# Designing a minibinder against a bacterial thioesterase superfamily protein

The target is a bacterial thioesterase superfamily protein: MREITFSGEIEVRYSDLDAYGHVNHATYFTYLETVRTKVFLYEFNELIKQGIYLIIVNASCDFKHPIHLGDKVIVSFNLKELKRTSFTLTYSIHNGSGLEYATAQTTLVSYDNNRKKAVPLPDLILSKFS

The starting binder is: SSRRYKRPFYYALWYARRGEPEKSLAHLREAFRALGGDREARRELVREVERRARSFFSGPGEEEKMRRYFEAVRRLAQ

Backbone model:
């Protein structure tokens, strides 16, 4: 089975750290968003023009190892589940050398802001994962 | 237009990639139905499925599964 994997690198900033010198756990979700948005930038912008938003309805993260300033951080993700109006992404936050800082999942719904309801996933999104 | 075949085709690729050929074939049936009697388009869809999905069957013992799947795809295209 050959998965389609997307990834991007995160630059850890001093402002990301808590008082213990670790990246604040809430910030891990920002790392997911940063990479997801970078990968889907074109698609998100095109869909917004049509009044279609991809909105998060669920997010979870399992924290395994702390991240420190200067650490190499890569967010990788792939499609876990594909439904009619939603999809679920599974993520790994890792250093590219065998250390996994965290795993995560997000579920996104295709929402038509003009009609105020969930709609079928656009072809533009489906083609990205095929 | 013939673009109606694309949604079920994308879902079919997804299920094939997951190793769920029965669900994949159900979606391909919808894709071929959307193409109707357009013989050229139906042949092209078969070729595209075979091209895109071949790598989904990598590993020991997967070749027979691949042959059965592509044979079923070709049967749907008839």
């Amino acid at each position: 089975m050959r998965e389609i994997t997307f990834s991007g690198e995160i630059e850890v900033r001093y402002s990301d750290l808590d008082a213990y010198g670790h990246v604040n756990h809430a910030t891990y979700f920002t790392y997911l968003e940063t990479v997801r948005t970078k990968v889907f930038l074109y698609e998100f912008n095109e869909l917004i023009k049509q009044g279609i938003y991809l909105i998060i309805v669920n997010a979870s993260c399992d924290f395994k190892h702390p991240i420190h300033l200067g650490d190499k951080v890569i967010v990788s993700f792939n499609l876990k589940e594909l439904k009619r109006t939603s999809f679920t992404l599974t993520y790994s936050i890792h250093n590219g050398s065998g250390l996994e800082y965290a795993t995560a999942q997000t579920t996104l719904v295709s929402y038509d802001n003009n009609r105020k309801k969930a709609v079928p996933l656009p072809d533009l999104i489906l083609s990205k994962f095929s | 237009s013939s673009r109606r075949y694309k949604r079920p085709f994308y879902y079919a690729l997804w299920y094939a990639r997951r190793g769920e050929p029965e669900k994949s074939l159900a979606h391909l049936r919808e894709a071929f139905r959307a193409l109707g009697g357009d013989r050229e388009a139906r042949r092209e869809l078969v070729r595209e499925v075979e091209r895109r999905a071949r790598s989904f069957f990598s590993g020991p013992g997967e070749e027979e599964k691949m042959r059965r799947y592509f044979e079923a795809v070709r049967r749907l295209a008839q």

Every structure here is a computed model of binder and target together, and every outcome is a prediction drawn from such models rather than a measurement.

## The binder's first helix and its surroundings

What happens when the starting binder, our first template, receives Y11F and R18M in helix 1 and R52N in helix 3?

Predicted affinity is far lower. In the template, binder Y11 rests against target L82, K83 and L126, and binder Y11, R18 and R52 hydrogen-bond to the backbone of target K80, K83 and S130 between them. The mutant cannot be placed reliably on the target. Phenylalanine lacks the hydroxyl, methionine has no side-chain donor and asparagine is short, so lost hydrogen bonds are a plausible cause.

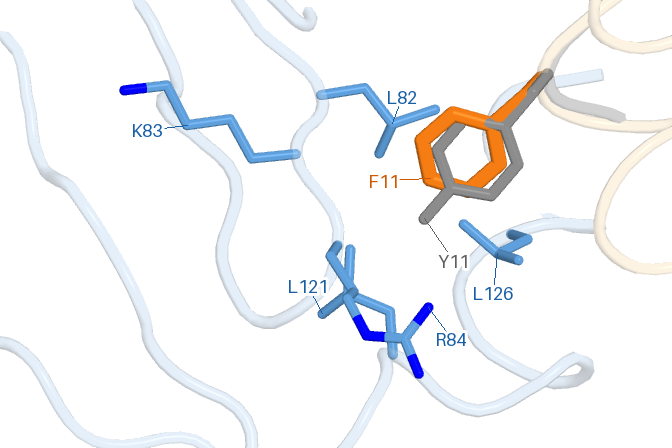
Y11F near target L82, K83 and L126, with the old side chain in gray, the new one in orange and target residues in blue. In every panel, a dashed line is a polar contact in that particular model; a bond that most other predictions lack is treated as absent in the text.

What does G19Y do in the loop after helix 1?

Predicted binding is about the same, and the template is kept. Binder G19 only grazes target M1, and the tyrosine finds no lasting contact, so the added ring seems to contribute little.

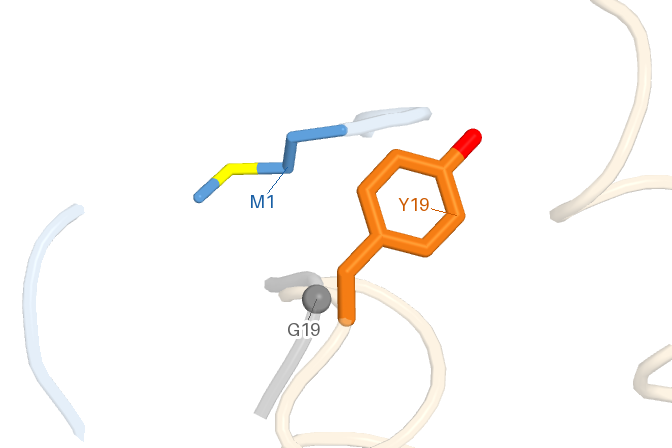
G19Y beside target M1.

How do R7P, Y10S and A16L fare together in helix 1?

This mutant is inferior by the score. Binder R7 had hydrogen-bonded to the backbone of target L121 and leaned on L126, while binder Y10 covered target D123, L126, S127 and S130. Binder A16 scarcely reached target M1. No dependable binding arrangement emerges for the mutant. Proline may disturb the helix and serine may leave surface uncovered, but these effects cannot be separated.

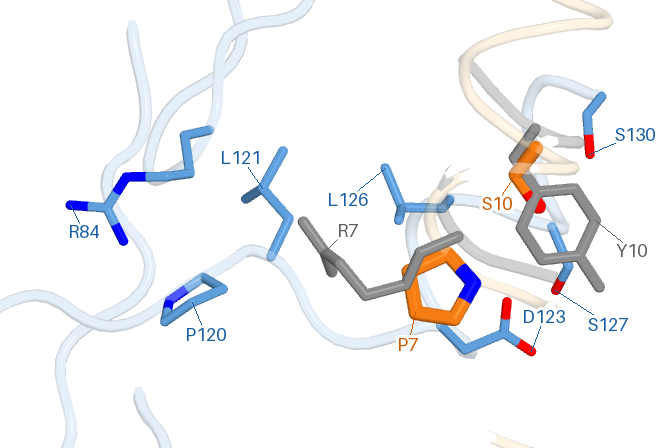
Y10S and R7P with target L121, D123, L126, S127 and S130.

What follows from R7G, Y11R and W14F, along one face of the helix?

The mutant is predicted to bind more weakly. Besides altering positions 7 and 11, it shrinks binder W14, which lies along the target strand from L79 to E81 and L82. Its own contacts are uncertain. Glycine could loosen the helix, and arginine brings a charge to where a ring met two target leucines.

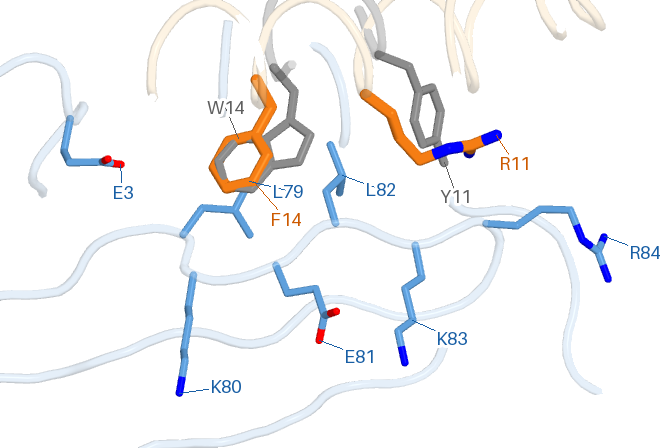
W14F and Y11R with target residues L79 through R84.

And if Y11R comes with S2R, near the binder's N-terminus, and E22D, in helix 2?

Predicted affinity is lower, and the model settles on no clear placement. Neither binder S2 nor E22 holds a steady contact in the template. Suspicion therefore falls on the loss of Y11, although this mutant does not isolate it.

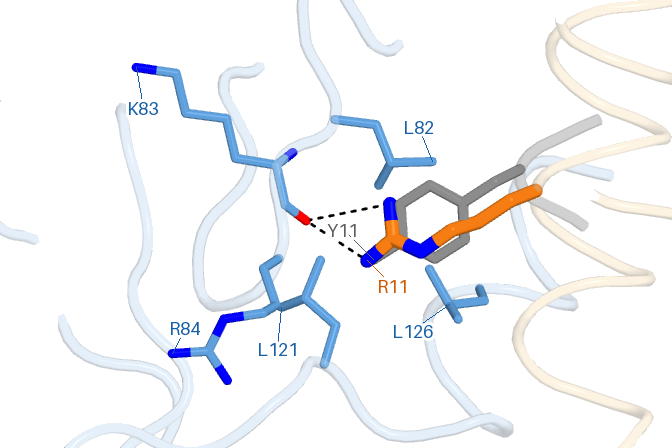
Y11R among target L82, K83, R84, L121 and L126.

What is the effect of Y11P alone?

It is predicted to impair binding severely. Proline offers neither the ring that meets target L82 and L126 nor a hydroxyl for the K83 backbone, and the mutant has no trustworthy docked position. Because proline also breaks helices, the result may reflect a distorted helix as well as lost contacts.

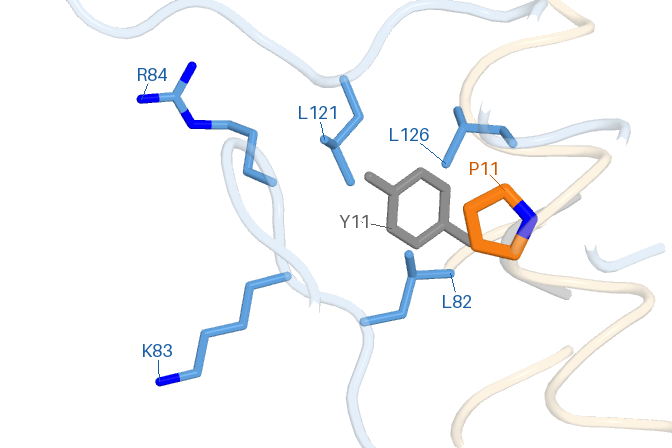
Y11P with target L82, K83, R84, L121 and L126.

## Between the target's strand and helix

What comes of R7S and W14I in helix 1, plus S58E in a loop?

Predicted affinity is far higher, and this mutant becomes the template. Where binder W14 lay along the strand, I14 touches target L82, L126, F129 and S130, spanning strand and helix. Binder S7 gives up the bond to target L121 and merely brushes D123 and L126. Binder E58 loses serine's faint touch on target R2.

Elsewhere, binder Y15, R17 and R18 gain hydrogen bonds to the backbone of target L82, S130 and L79, respectively. Compact, branched isoleucine may fit this hydrophobic patch in a way that lets its neighbors reach the backbone, but W14I is not tested alone.

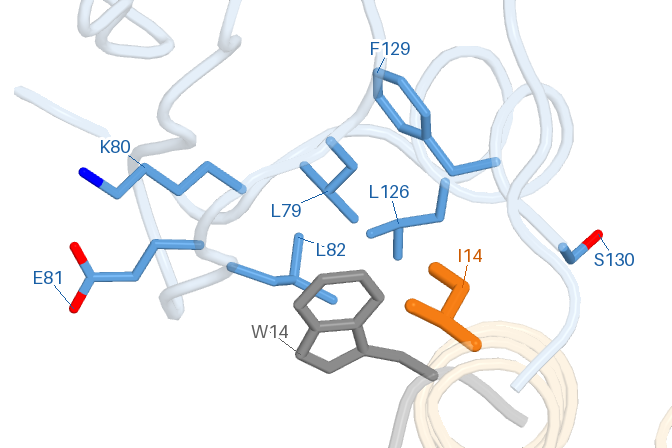
W14I with target L79 through L82, L126, F129 and S130.

How does the new template respond to the aromatic swaps Y10W, Y11W and Y15F?

The result is far inferior by the score. In the template, binder Y10 lies on target D123, L126 and S127. Binder Y11 now bonds to the backbone of both target K83 and R84, and binder Y15 to that of target L82. The mutant's position is unresolved. Tryptophans may crowd the interface, and all three swaps remove a hydroxyl.

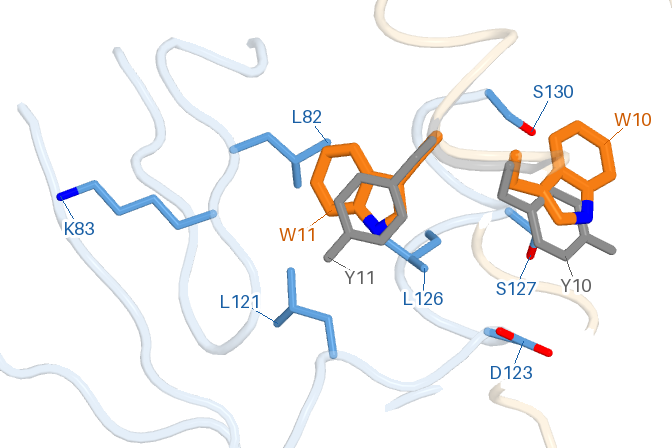
Y10W and Y11W laid onto the template's pose, with target L82, K83, D123 and L126.

What about Y11T, I14Y and R18D, on successive helical turns?

Much weaker binding is predicted, with no reliable complex. Threonine is probably too short to replace Y11, and tyrosine may overfill the space around I14. Binder R18 had bonded to the backbone of target L79 and K80, whereas aspartate cannot donate hydrogen bonds to carbonyls. Any of these could contribute.

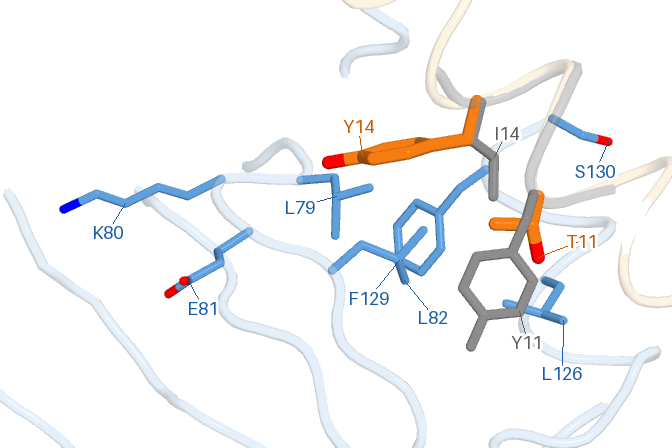
I14Y and Y11T overlaid on the template's pose, with target L82, L126, F129 and S130.

Where do Y10F, Y11W and R18Q leave the design?

Its predicted affinity is much lower, and its contacts cannot be read with confidence. These mutations keep two rings and a polar side chain, yet change the reach of the donors at binder positions 11 and 18. Their bonds to the target backbone may demand a precise geometry.

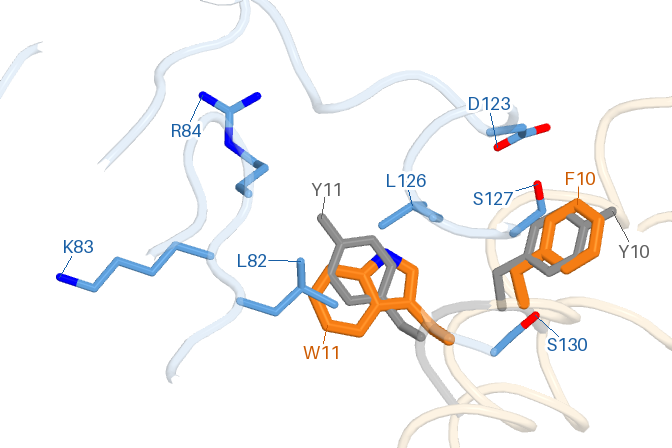
Y11W and Y10F with target L82, K83, R84, D123 and L126.

## Around the target's N-terminus and C-terminal helix

What happens when E58S restores the binder's original loop residue?

The score is essentially unchanged, so the template retains E58. Glutamate has no stable partner, and serine just skims target M1. This suggests that the earlier gain comes from R7S, W14I or both.

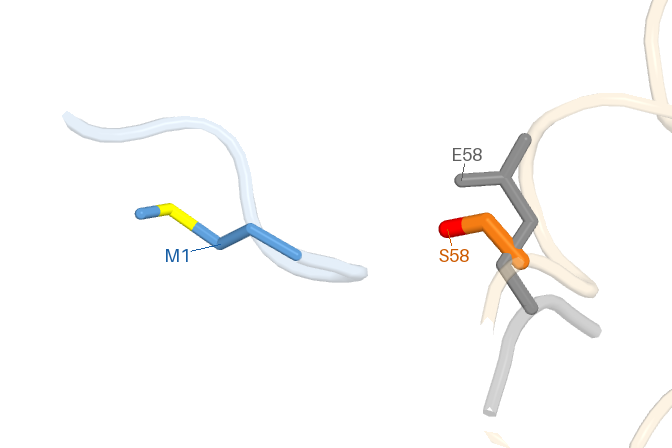
E58S near target M1.

What does Y10S do on its own?

This mutant is predicted to bind far more weakly. Binder Y10 covers target D123, L126 and S127, but serine reaches only L126. The hydrogen bond from binder R52 to target S130 also disappears. Position 10 seems to need enough bulk to seat the binder against the target helix.

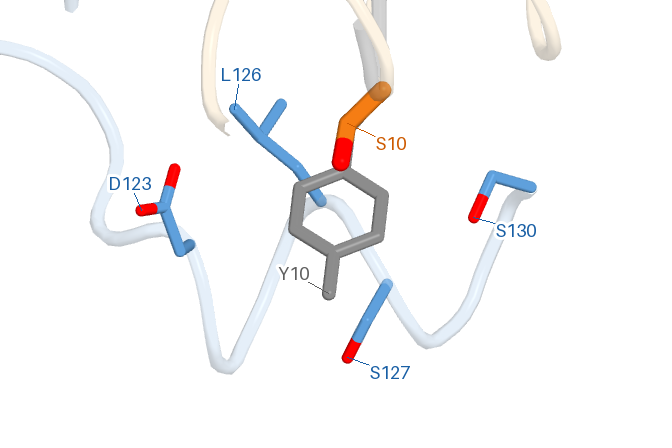
Y10S facing target D123, L126, S127 and S130.

How does R17V, late in helix 1, affect the design?

It greatly impairs predicted binding. Binder R17 lies against target R2 and I4 and hydrogen-bonds to the backbones of R2 and S130, linking the two ends of the target chain. The valine mutant yields no convincing placement, presumably because a short, nonpolar side chain cannot form that bridge.

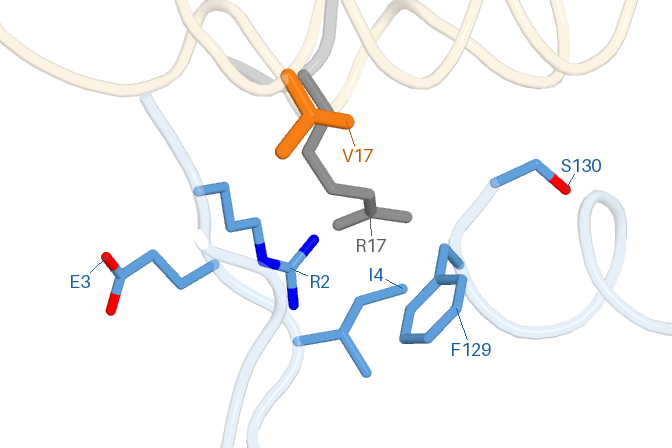
R17V laid onto the template's pose, with target R2, I4 and S130.

What does Y10L do opposite the target helix?

The mutant is predicted to bind more tightly and becomes the template. Binder L10 keeps the contacts with target D123 and L126 while giving up S127. The contacts alone do not explain the gain. Leucine favors helices and may fit target L126 more neatly than tyrosine, while supplying nonpolar bulk that serine lacks.

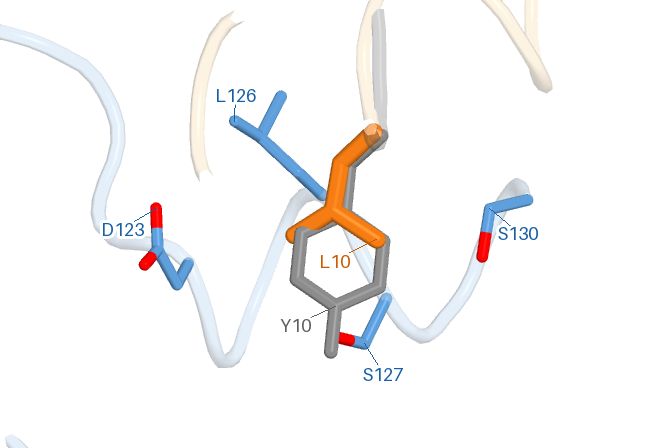
Y10L facing target D123, L126, S127 and S130.

And what does leucine do farther along the helix, as R17L?

Predicted affinity falls steeply, and the binder's placement becomes uncertain. Leucine is larger than valine and better suited to a helix, but its side chain is equally unable to bond to the backbone of target R2 and S130. Together, the two mutants point to a need for arginine's reach and polar tip.

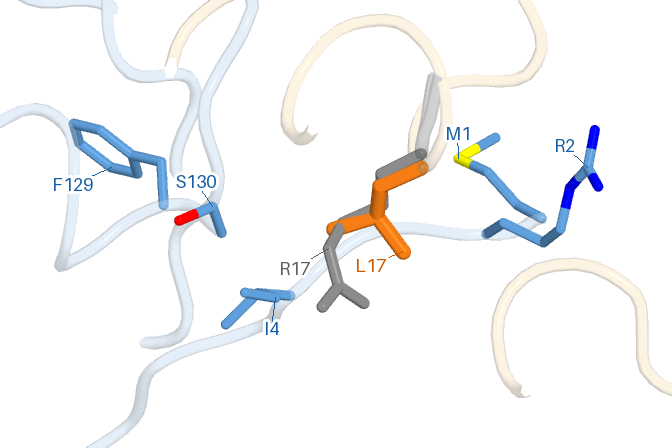
R17L with target M1, R2, I4, F129 and S130.

What results from combining I14M, R52G and E58Q?

This combination is far inferior by the score, with no dependable pose. Flexible methionine may fill the patch at target L82, L126 and F129 less snugly than isoleucine. Glycine removes the binder side chain that bonds to target S130 and may weaken helix 3. Binder position 58, lacking a steady contact, is the least likely cause.

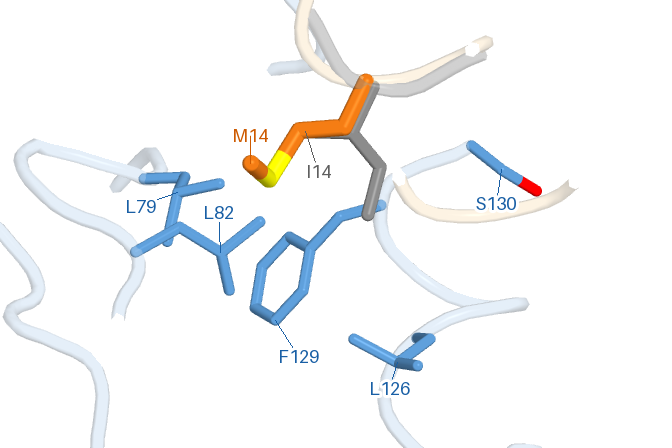
I14M overlaid on the template's pose, with target L79, L82, L126, F129 and S130.

How do K6Y, L10K and R18N play out along helix 1?

They are predicted to weaken binding greatly. Binder K10 keeps leucine's contacts and adds a salt bridge to target D123 and a hydrogen bond to S127. Binder position 6 trades a glancing touch on target D123 for one on P120. However, binder N18 loses the backbone bonds to target L79 and K80, only brushing M1, E3 and L79.

Binder Y15 also stops resting on target L82, and binder R52 loses its bond to target S130. The new polar contacts apparently cannot offset the losses elsewhere.

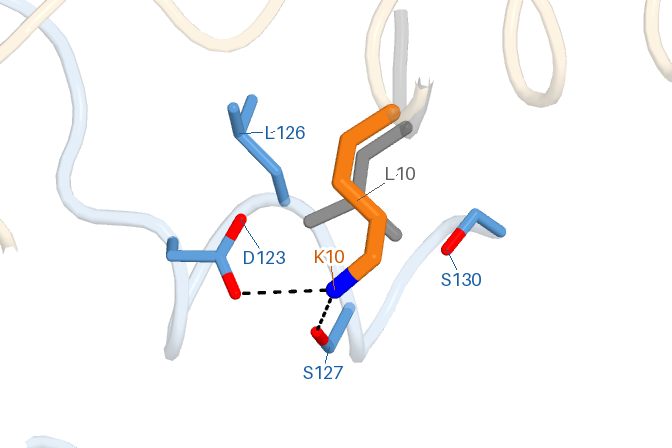
L10K with target D123, L126, S127 and S130.

## What the target wants from a binder

The best design carries R7S, Y10L, W14I and S58E. It has a confidently modeled interface and far higher predicted affinity than the starting binder.

Its sequence is: SSRRYKSPFLYALIYARRGEPEKSLAHLREAFRALGGDREARRELVREVERRARSFFEGPGEEEKMRRYFEAVRRLAQ

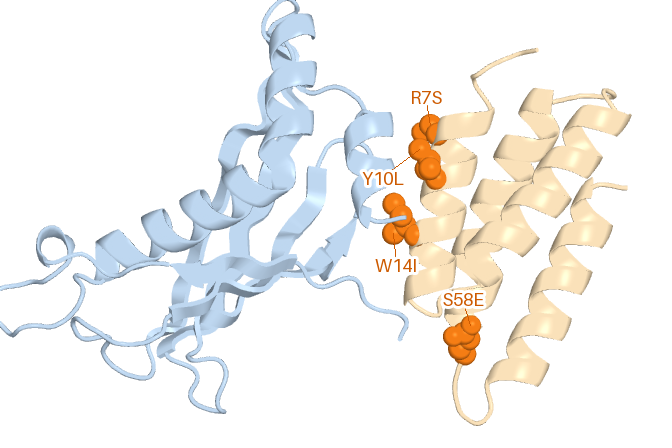
The final complex, with the target in pale blue, the binder in pale orange and the side chains that differ from the start as orange spheres.

The predictions favor a helix with medium-sized nonpolar side chains at the center of its binding face. Binder L10 meets target D123 and L126, and binder I14 sits among target L82, L126, F129 and S130. Leucine's advantage is shown by a single mutation, while isoleucine's is inferred from a combination.

Around this center, they favor side chains that hydrogen-bond to the target's backbone: binder Y11 to K83 and R84, Y15 to L82, R17 to R2 and S130, and R18 to L79 and K80. Tyrosine supplies both packing and a hydroxyl, and arginine supplies donors on a long arm. At the rim, binder L13 and R52 engage target S130, and the backbone of binder F56 bonds to target R2.

Binder loop positions 19 and 58 tolerate the single mutations tried. The predictions argue against proline in helix 1, serine at position 10 and nonpolar replacements for R17. With less certainty, since those mutations come in groups, they also disfavor large rings at position 14 and replacements for Y11, Y15, R18 or R52 that remove or reposition their hydrogen-bond donors.